Substitutions in a minibinder against a pectinesterase inhibitor domain

The starting design was a helical minibinder of 67 residues, set against a largely helical surface of a pectinesterase inhibitor domain from Papaveroideae. All structures and binding outcomes came from computation, and none was measured.

Target sequence: MASQNHLSCAFLMMTTILVLSPNVKAIPAIPAIPDMGPMTPFCKFAEYPALCKSIVKVGSGADSGSFAIQSAIQATMLQAKQTMTTINKLIATTQDNAVKGSLQTCSELYDSAISDLGTSLQNLKDKEREDMRINLSAVMTDFDTCTDSFNEVSVDSPIAKVNQLLYQLSTNCLNLASHLKL

Starting binder sequence: SVRRRRLLRARVRKQAAEFALRHGAGDLDPLVASFDPEQLEILMTDPVLARRYPAMARAQEEWRRRQ

Structure prediction before any mutation:
């Protein structure tokens, strides 16, 4: 779980290029090109902060907490919809009944998650932080349950990587929502 | 059926996750009291909840020892 926080190796690669500076020690952790660092402080609350930074830097310049959460929820919803399309195609072509059954369970969970992500956006608009947190927790649980549906029948998941990405995205959404002051 | 059991498990997981969010995992007695025997078995054997919540993992181990 914690290893995902360090998969953003691109930031580390940028810092190694600047070794010709007279004071090399001042460079390693800070890229030469300013990124959208203003959203970085709110991402410190995310369990997967590198993933958080990759999402919210598109929405820089907005009011910090609400815009960051809205952006994170919208990115999660877009990825979930794209993955649900993949799930439905896989259901149509999969011959193994155990894998097909687990995919069908995931399709139902994704439909629920997409609905709850939409409700969480409305909760944010209505300044209902606790309802938003409950809906985001349910979303997070849906992606985790999709993983488990393959584990309980001991088959490999054809969507394991993207489903784990969605779990991490939704976890970050809940973390940010939990630190939002309305 | 398999479908019914999967839906019930998903519901129990969501209820337990909501409880943990609202109340923490310090006192699980109100959550436990809200479940019938099938739901309680699902709660106390669920690997997803145990992985996500260390306090739930400890509660599951204690429940197992008392059976």
């Amino acid at each position: 779980m914690a290893s995902q926080n360090h998969l953003s190796c691109a930031f580390l690669m940028m810092t190694t290029i600047l070794v010709l500076s007279p004071n090399v020690k001042a460079i390693p952790a800070i890229p030469a090109i300013p990124d959208m660092g203003p959203m970085t402080p709110f991402c410190k609350f995310a369990e997967y902060p590198a993933l958080c930074k990759s999402i919210v830097k598109v929405g820089s310049g907005a009011d910090s907490g609400s815009f960051a959460i809205q952006s994170a929820i919208q990115a999660t919803m877009l990825q979930a919809k794209q993955t649900m399309t993949t799930i439905n195609k896989l259901i149509a072509t999969t011959q193994d009944n155990a894998v097909k059954g687990s995919l069908q369970t995931c399709s139902e969970l994704y439909d629920s998650a997409i609905s709850d992500l939409g409700t969480s956006l409305q909760n944010l608009k209505d300044k209902e932080r606790e309802d938003m947190r409950i809906n985001l927790s349910a979303v997070m649980t849906d992606f985790d349950t999709c993983t488990d549906s393959f584990n309980e029948v001991s088959v490999d998941s054809p969507i394991a990587k993207v489903n784990q990405l969605l779990y991490q995205l939704s976890t970050n959404c809940l973390n940010l929502a939990s630190h939002l002051k309305l | 059926s398999v479908r019914r059991r999967r839906l019930l498990r998903a519901r129990v997981r969501k209820q337990a996750a909501e409880f943990a969010l609202r109340h923490g995992a310090g006192d699980l007695d109100p959550l436990v009291a809200s479940f019938d025997p099938e739901q309680l078995e699902i709660l106390m054997t669920d690997p997803v909840l145990a992985r996500r919540y260390p306090a739930m993992a400890r509660a599951q181990e204690e429940w197992r020892r008392r059976q």

The binder's first helix ran from target Glu108 and Glu152 at one end to target Arg133 and Ile134 at the other, while its fourth helix lay beside target Asp144. Each mutant was built on and compared with the reference, the best design up to that point. Substituted residues belong to the binder, and the partners named for them belong to the target.

1. Arg6Glu was combined with Arg51Gly. Arg6 had hydrogen-bonded to Thr105 and the Gly101 backbone and formed a salt bridge with Glu152, while Arg51 had paired with Asp144. Predicted affinity fell sharply. The binder shifted, Glu6 lay close to the like charges of Asp148 and Glu152, and Gly51 made no lasting contact. Repulsion, lost salt bridges and glycine's weak helix preference could all have contributed.

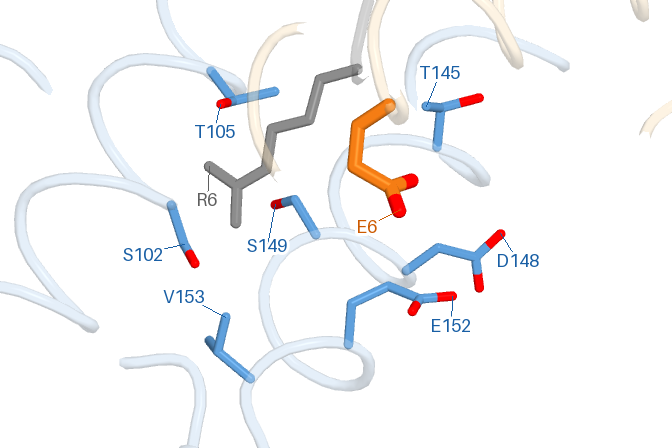
Arg6Glu near target Thr105, Asp148 and Glu152, with the old side chain in gray, the new one in orange and target residues in blue. Dashes in these pictures mark polar contacts in a single prediction; the text counts only contacts that most of the models share.

2. Glu18Trp and Arg52Gln replaced a glutamate that lay against Ile134 and an arginine that engaged Met140, Thr141 and Asp144. The pair was predicted to be strongly deleterious. No reliable binding arrangement emerged, so the bulk of tryptophan and the loss of positive charge remained only possible causes.

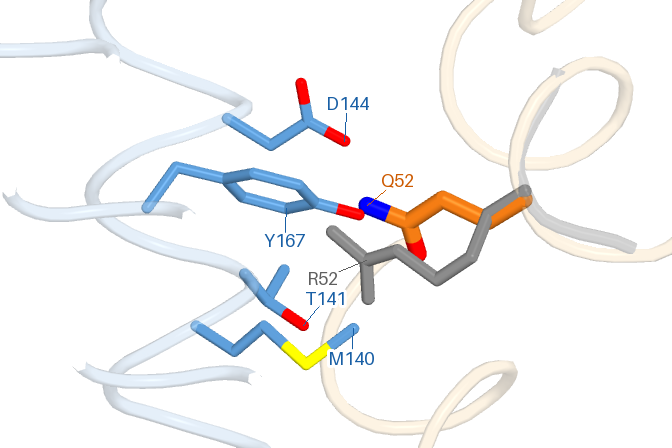
Arg52Gln with target Met140, Thr141, Asp144 and Tyr167.

3. Arg6Leu was paired with Gly26Asp. Arg6 had reached Gly101, Thr105 and Glu152, whereas Gly26 sat in a loop without a regular partner. The predicted effect was positive, and this mutant became the reference. Leu6 rested against Asp148, Ser149 and Glu152, binder Ala10 met Thr145, and Asp26 stayed off the target. Leucine may have covered the carbon portions of this acidic patch without being repelled, although its share of the gain was not isolated.

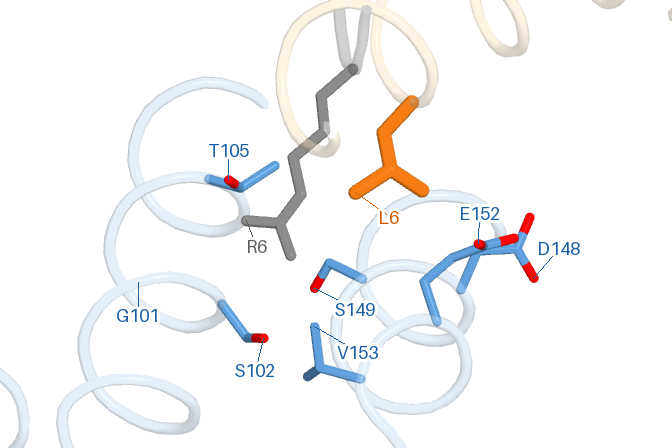
Arg6Leu among target Thr105, Asp148, Ser149 and Glu152.

4. Arg9Gln and Arg52Tyr changed an arginine paired with Glu152 and another that now bridged to Glu47 and hydrogen-bonded to Tyr167. They were predicted to destabilize the complex greatly. Gln9 hydrogen-bonded to Asp148, and Tyr52 touched Met140 and kept the bond to Tyr167, but binder Lys14 traded Asp142 for Asp116. Neutral hydrogen bonds apparently compensated poorly for the lost charge pairs.

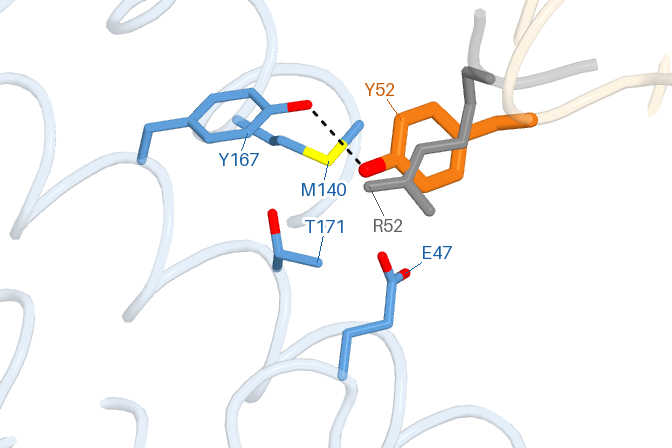
Arg52Tyr beside target Glu47, Met140 and Tyr167.

5. Ala10Arg alone lengthened a side chain that had touched only Thr145. Predicted affinity rose, and the substitution was carried forward. Arg10 lay along Leu109 and Thr145, hydrogen-bonded to Ser112 and formed a salt bridge with Asp142. Arginine probably suited the site because its aliphatic stem filled space between target helices while its charged tip reached polar partners.

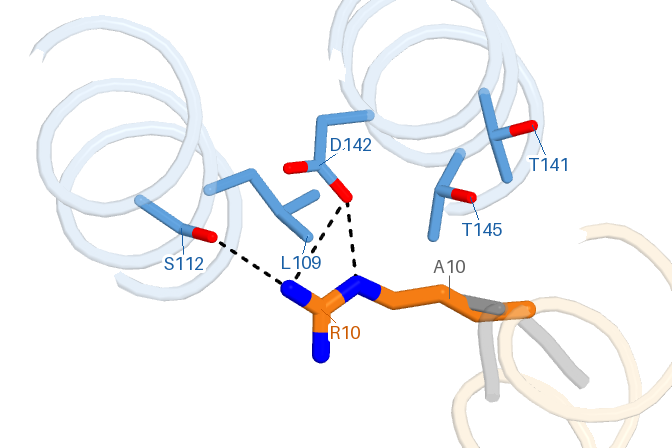
Ala10Arg among target Leu109, Ser112, Asp142 and Thr145.

6. Arg9Tyr accompanied Leu21Gln. Arg9 had been paired with both Asp148 and Glu152, and Leu21 had rested on Arg133 and Ile134. The predicted effect was strongly negative. The mutant could not be placed on the target with confidence, and either the lost charge or the added polarity beside Ile134 could have been responsible.

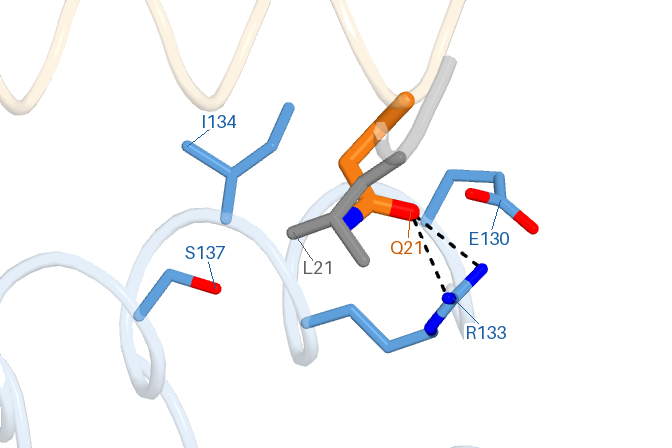
Leu21Gln near target Arg133, Ile134 and Ser137.

7. Arg9Glu and Arg52Val altered the partner of Asp148 and Glu152 and the arginine that contacted Glu47 and Met140. A large fall in affinity was predicted, and the bound position became uncertain. In the reference arrangement, glutamate would have faced like charges and valine would probably have been too short to reach its predecessor's partners.

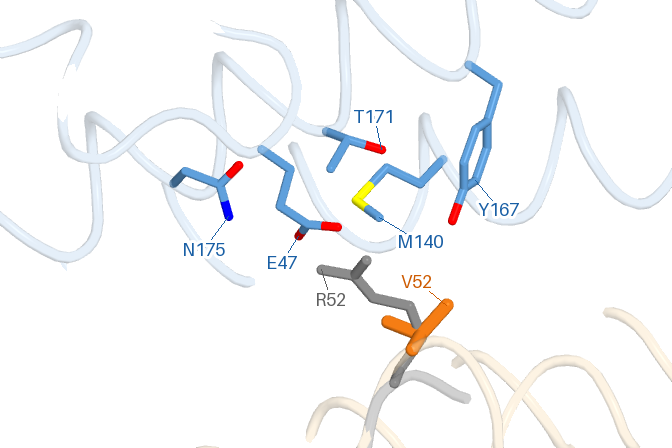
Arg52Val with target Glu47, Met140 and Tyr167.

8. Leu21Arg was tested by itself, at the contact with Arg133 and Ile134. It was predicted to be highly deleterious and gave no dependable model of the complex. A positive charge beside Arg133 and poorer nonpolar cover for Ile134 were plausible reasons. The latter would also fit the earlier mutant containing Gln21.

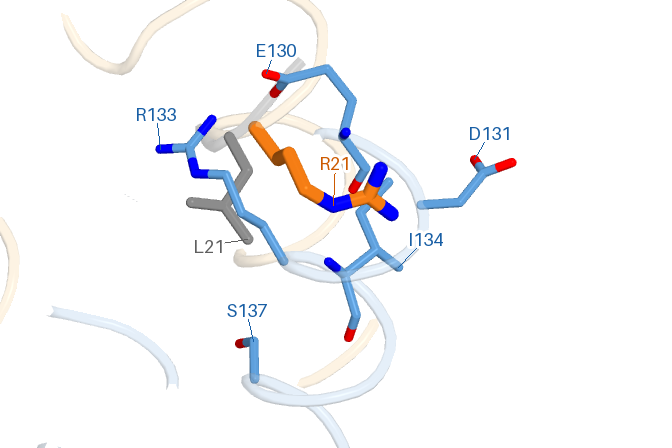
Leu21Arg with target Glu130, Arg133 and Ile134.

9. Lys14His was made with Val48Arg. Lys14 had touched Ala138 and Thr141 and paired with Asp142, while Val48 had leaned on Asp144. The combination was predicted to be neutral and was not retained. His14 kept the same neighbors, with a hydrogen bond to Asp142 in place of the salt bridge, and Arg48 gained salt bridges to Asp144 and Asp148. A loss and a gain may have cancelled, or both substitutions may have mattered little.

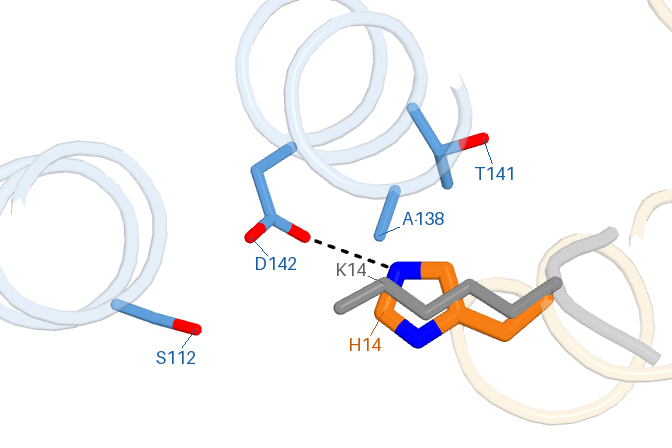
Lys14His among target Ala138, Thr141 and Asp142.

10. Arg13Leu and Arg51Leu replaced an arginine that lay on Thr141 and bridged to Asp148, and another that only grazed Tyr167. Predicted affinity fell steeply. Leu13 still touched Thr141, Leu51 had no consistent partner, and binder Lys14 lost Thr141 and Asp142. The missing charge at position 13 and the disturbance of its neighbor seemed the likeliest causes.

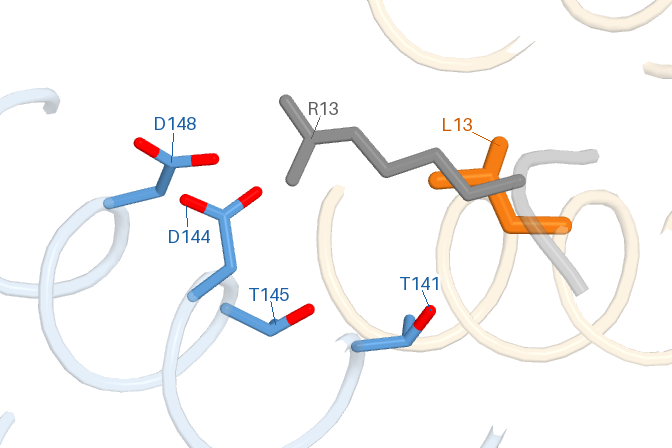
Arg13Leu beside target Thr141, Asp144 and Asp148.

11. Leu6Glu was joined by Arg13Tyr. Leu6 had covered Thr145, Asp148 and Ser149, and Arg13 had contacted Thr141 and Asp148. Severe destabilization of the complex was predicted, with no well-defined placement of the binder. Adding a negative charge and removing a positive one, both near Asp148, probably spoiled the electrostatic match.

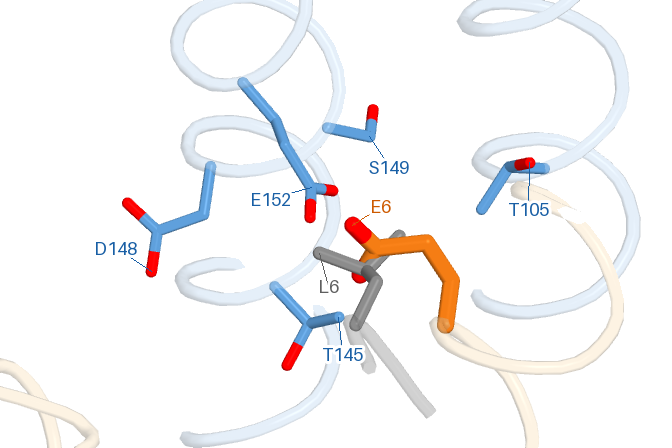
Leu6Glu near target Thr145, Asp148 and Glu152.

12. Ala20Ile and Ala59Leu enlarged alanines in the first and fifth helices, neither of which had a persistent target contact. The pair was predicted to be beneficial and became the new reference. The new side chains also stayed clear of the target, so contacts did not explain the gain. Better packing within the binder was one possibility.

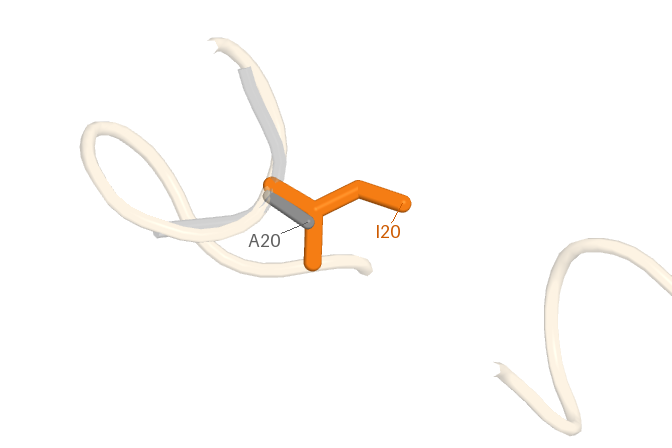
Ala20Ile, with no target residue near enough to be drawn.

13. Ala17Gln extended a residue that had just brushed Ser137. Predicted affinity was essentially unchanged, and the reference was kept. Gln17 rested on Ser137 and hydrogen-bonded to Thr141. These contacts may only have repaid the cost of ordering a flexible side chain and removing its surrounding water.

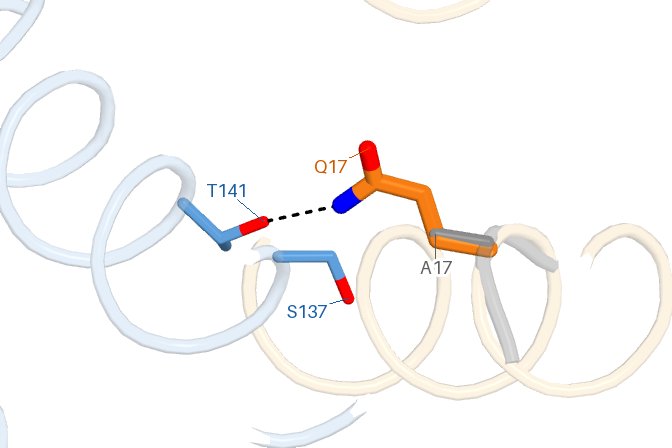
Ala17Gln beside target Ser137 and Thr141.

14. Arg9Ser and Arg13Gln replaced arginines that shared Asp148, with Arg9 also reaching Glu152 and Arg13 touching Thr141. The predicted effect was negative. Ser9 lost touch with the target, Gln13 kept only Thr141, and the more distant binder Arg22 let go of Glu130. The acidic patch appeared to favor positive partners over merely polar ones.

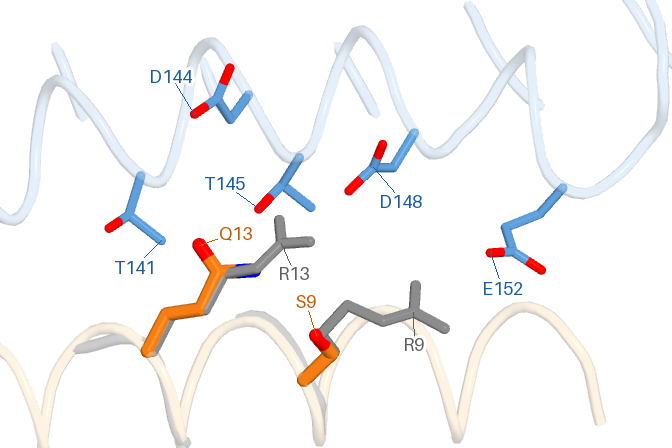
Arg9Ser and Arg13Gln near target Thr141, Asp148 and Glu152.

15. Leu6Tyr was the sole substitution, at the position covering Thr145, Asp148 and Ser149. It was predicted to destabilize the complex markedly. Tyr6 lay against Thr105 instead, and binder Arg3, Arg10 and Lys14 lost contacts with Thr105, Thr145 and Thr141, respectively. The rigid ring probably did not fit leucine's site and unsettled the helix's seating.

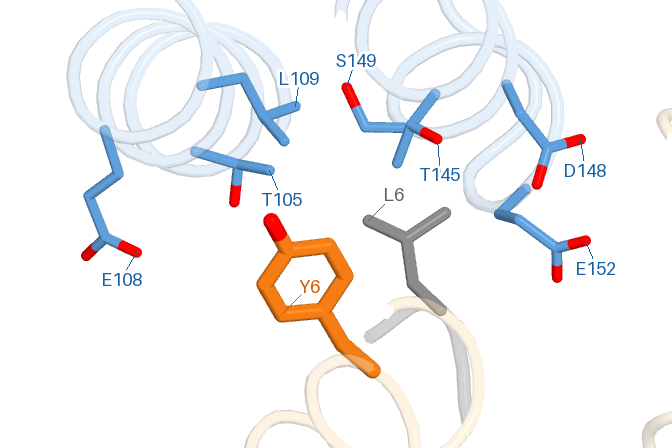
Leu6Tyr among target Thr105, Thr145, Asp148 and Ser149.

16. Arg3Phe was combined with Arg13Lys. Arg3 had hydrogen-bonded to Thr105 and paired with Glu108, while Arg13 had engaged Thr141 and Asp148. Predicted affinity fell. Phe3 only skimmed its neighbors, whereas Lys13 kept arginine's partners and added a salt bridge to Asp144. Binder Asp46 also came near Asp144 and Asp148, and binder Arg22 lost Glu130 and Asp131. Several losses and new repulsions could therefore have contributed.

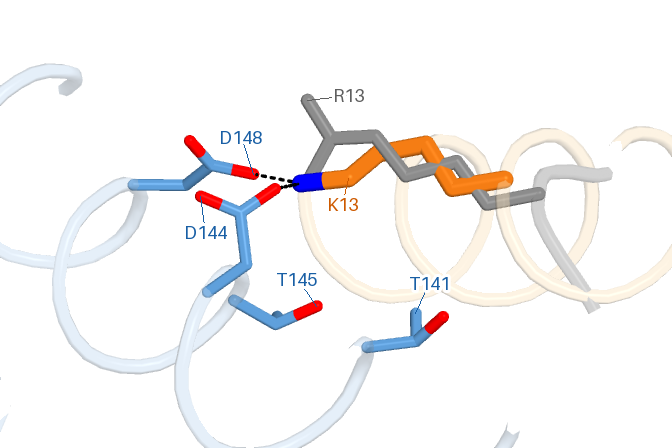
Arg13Lys beside target Thr141, Asp144 and Asp148.

The best design overall was mutant 12, which carried Arg6Leu, Ala10Arg, Ala20Ile, Gly26Asp and Ala59Leu. Its interface was modelled with confidence, and its predicted affinity was far above that of the starting design.

Final binder sequence: SVRRRLLLRRRVRKQAAEFILRHGADDLDPLVASFDPEQLEILMTDPVLARRYPAMARLQEEWRRRQ

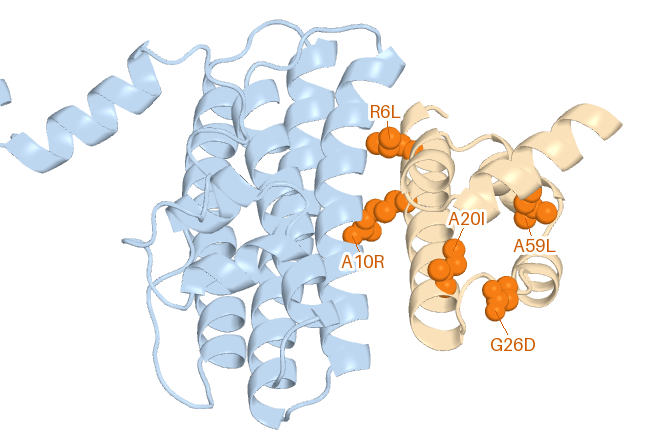
The final complex, with the target in pale blue, the binder in pale orange and side chains that differ from the start as orange spheres.

Overall, the predictions favored a positively charged first helix with well-placed nonpolar residues. The clearest single gain was binder Arg10, reaching target Ser112 and Asp142. Binder Arg9 and Arg13 matched target Asp148 and Glu152, and binder Arg3 and Arg52 paired with target Glu108 and Glu47, although these arginines were only replaced alongside other substitutions. Leucine was favored at binder position 6, over target Thr145, Asp148 and Ser149, and at position 21, against target Arg133 and Ile134. Binder positions 14, 17 and 48 accepted the alternatives tried without predicted gain, and larger nonpolar residues at 20 and 59 were favored together despite making no target contact. The predictions argued against glutamate near target Asp148 and Glu152, tyrosine at binder position 6, arginine at 21, and loss of the positive charges facing the target's acidic residues.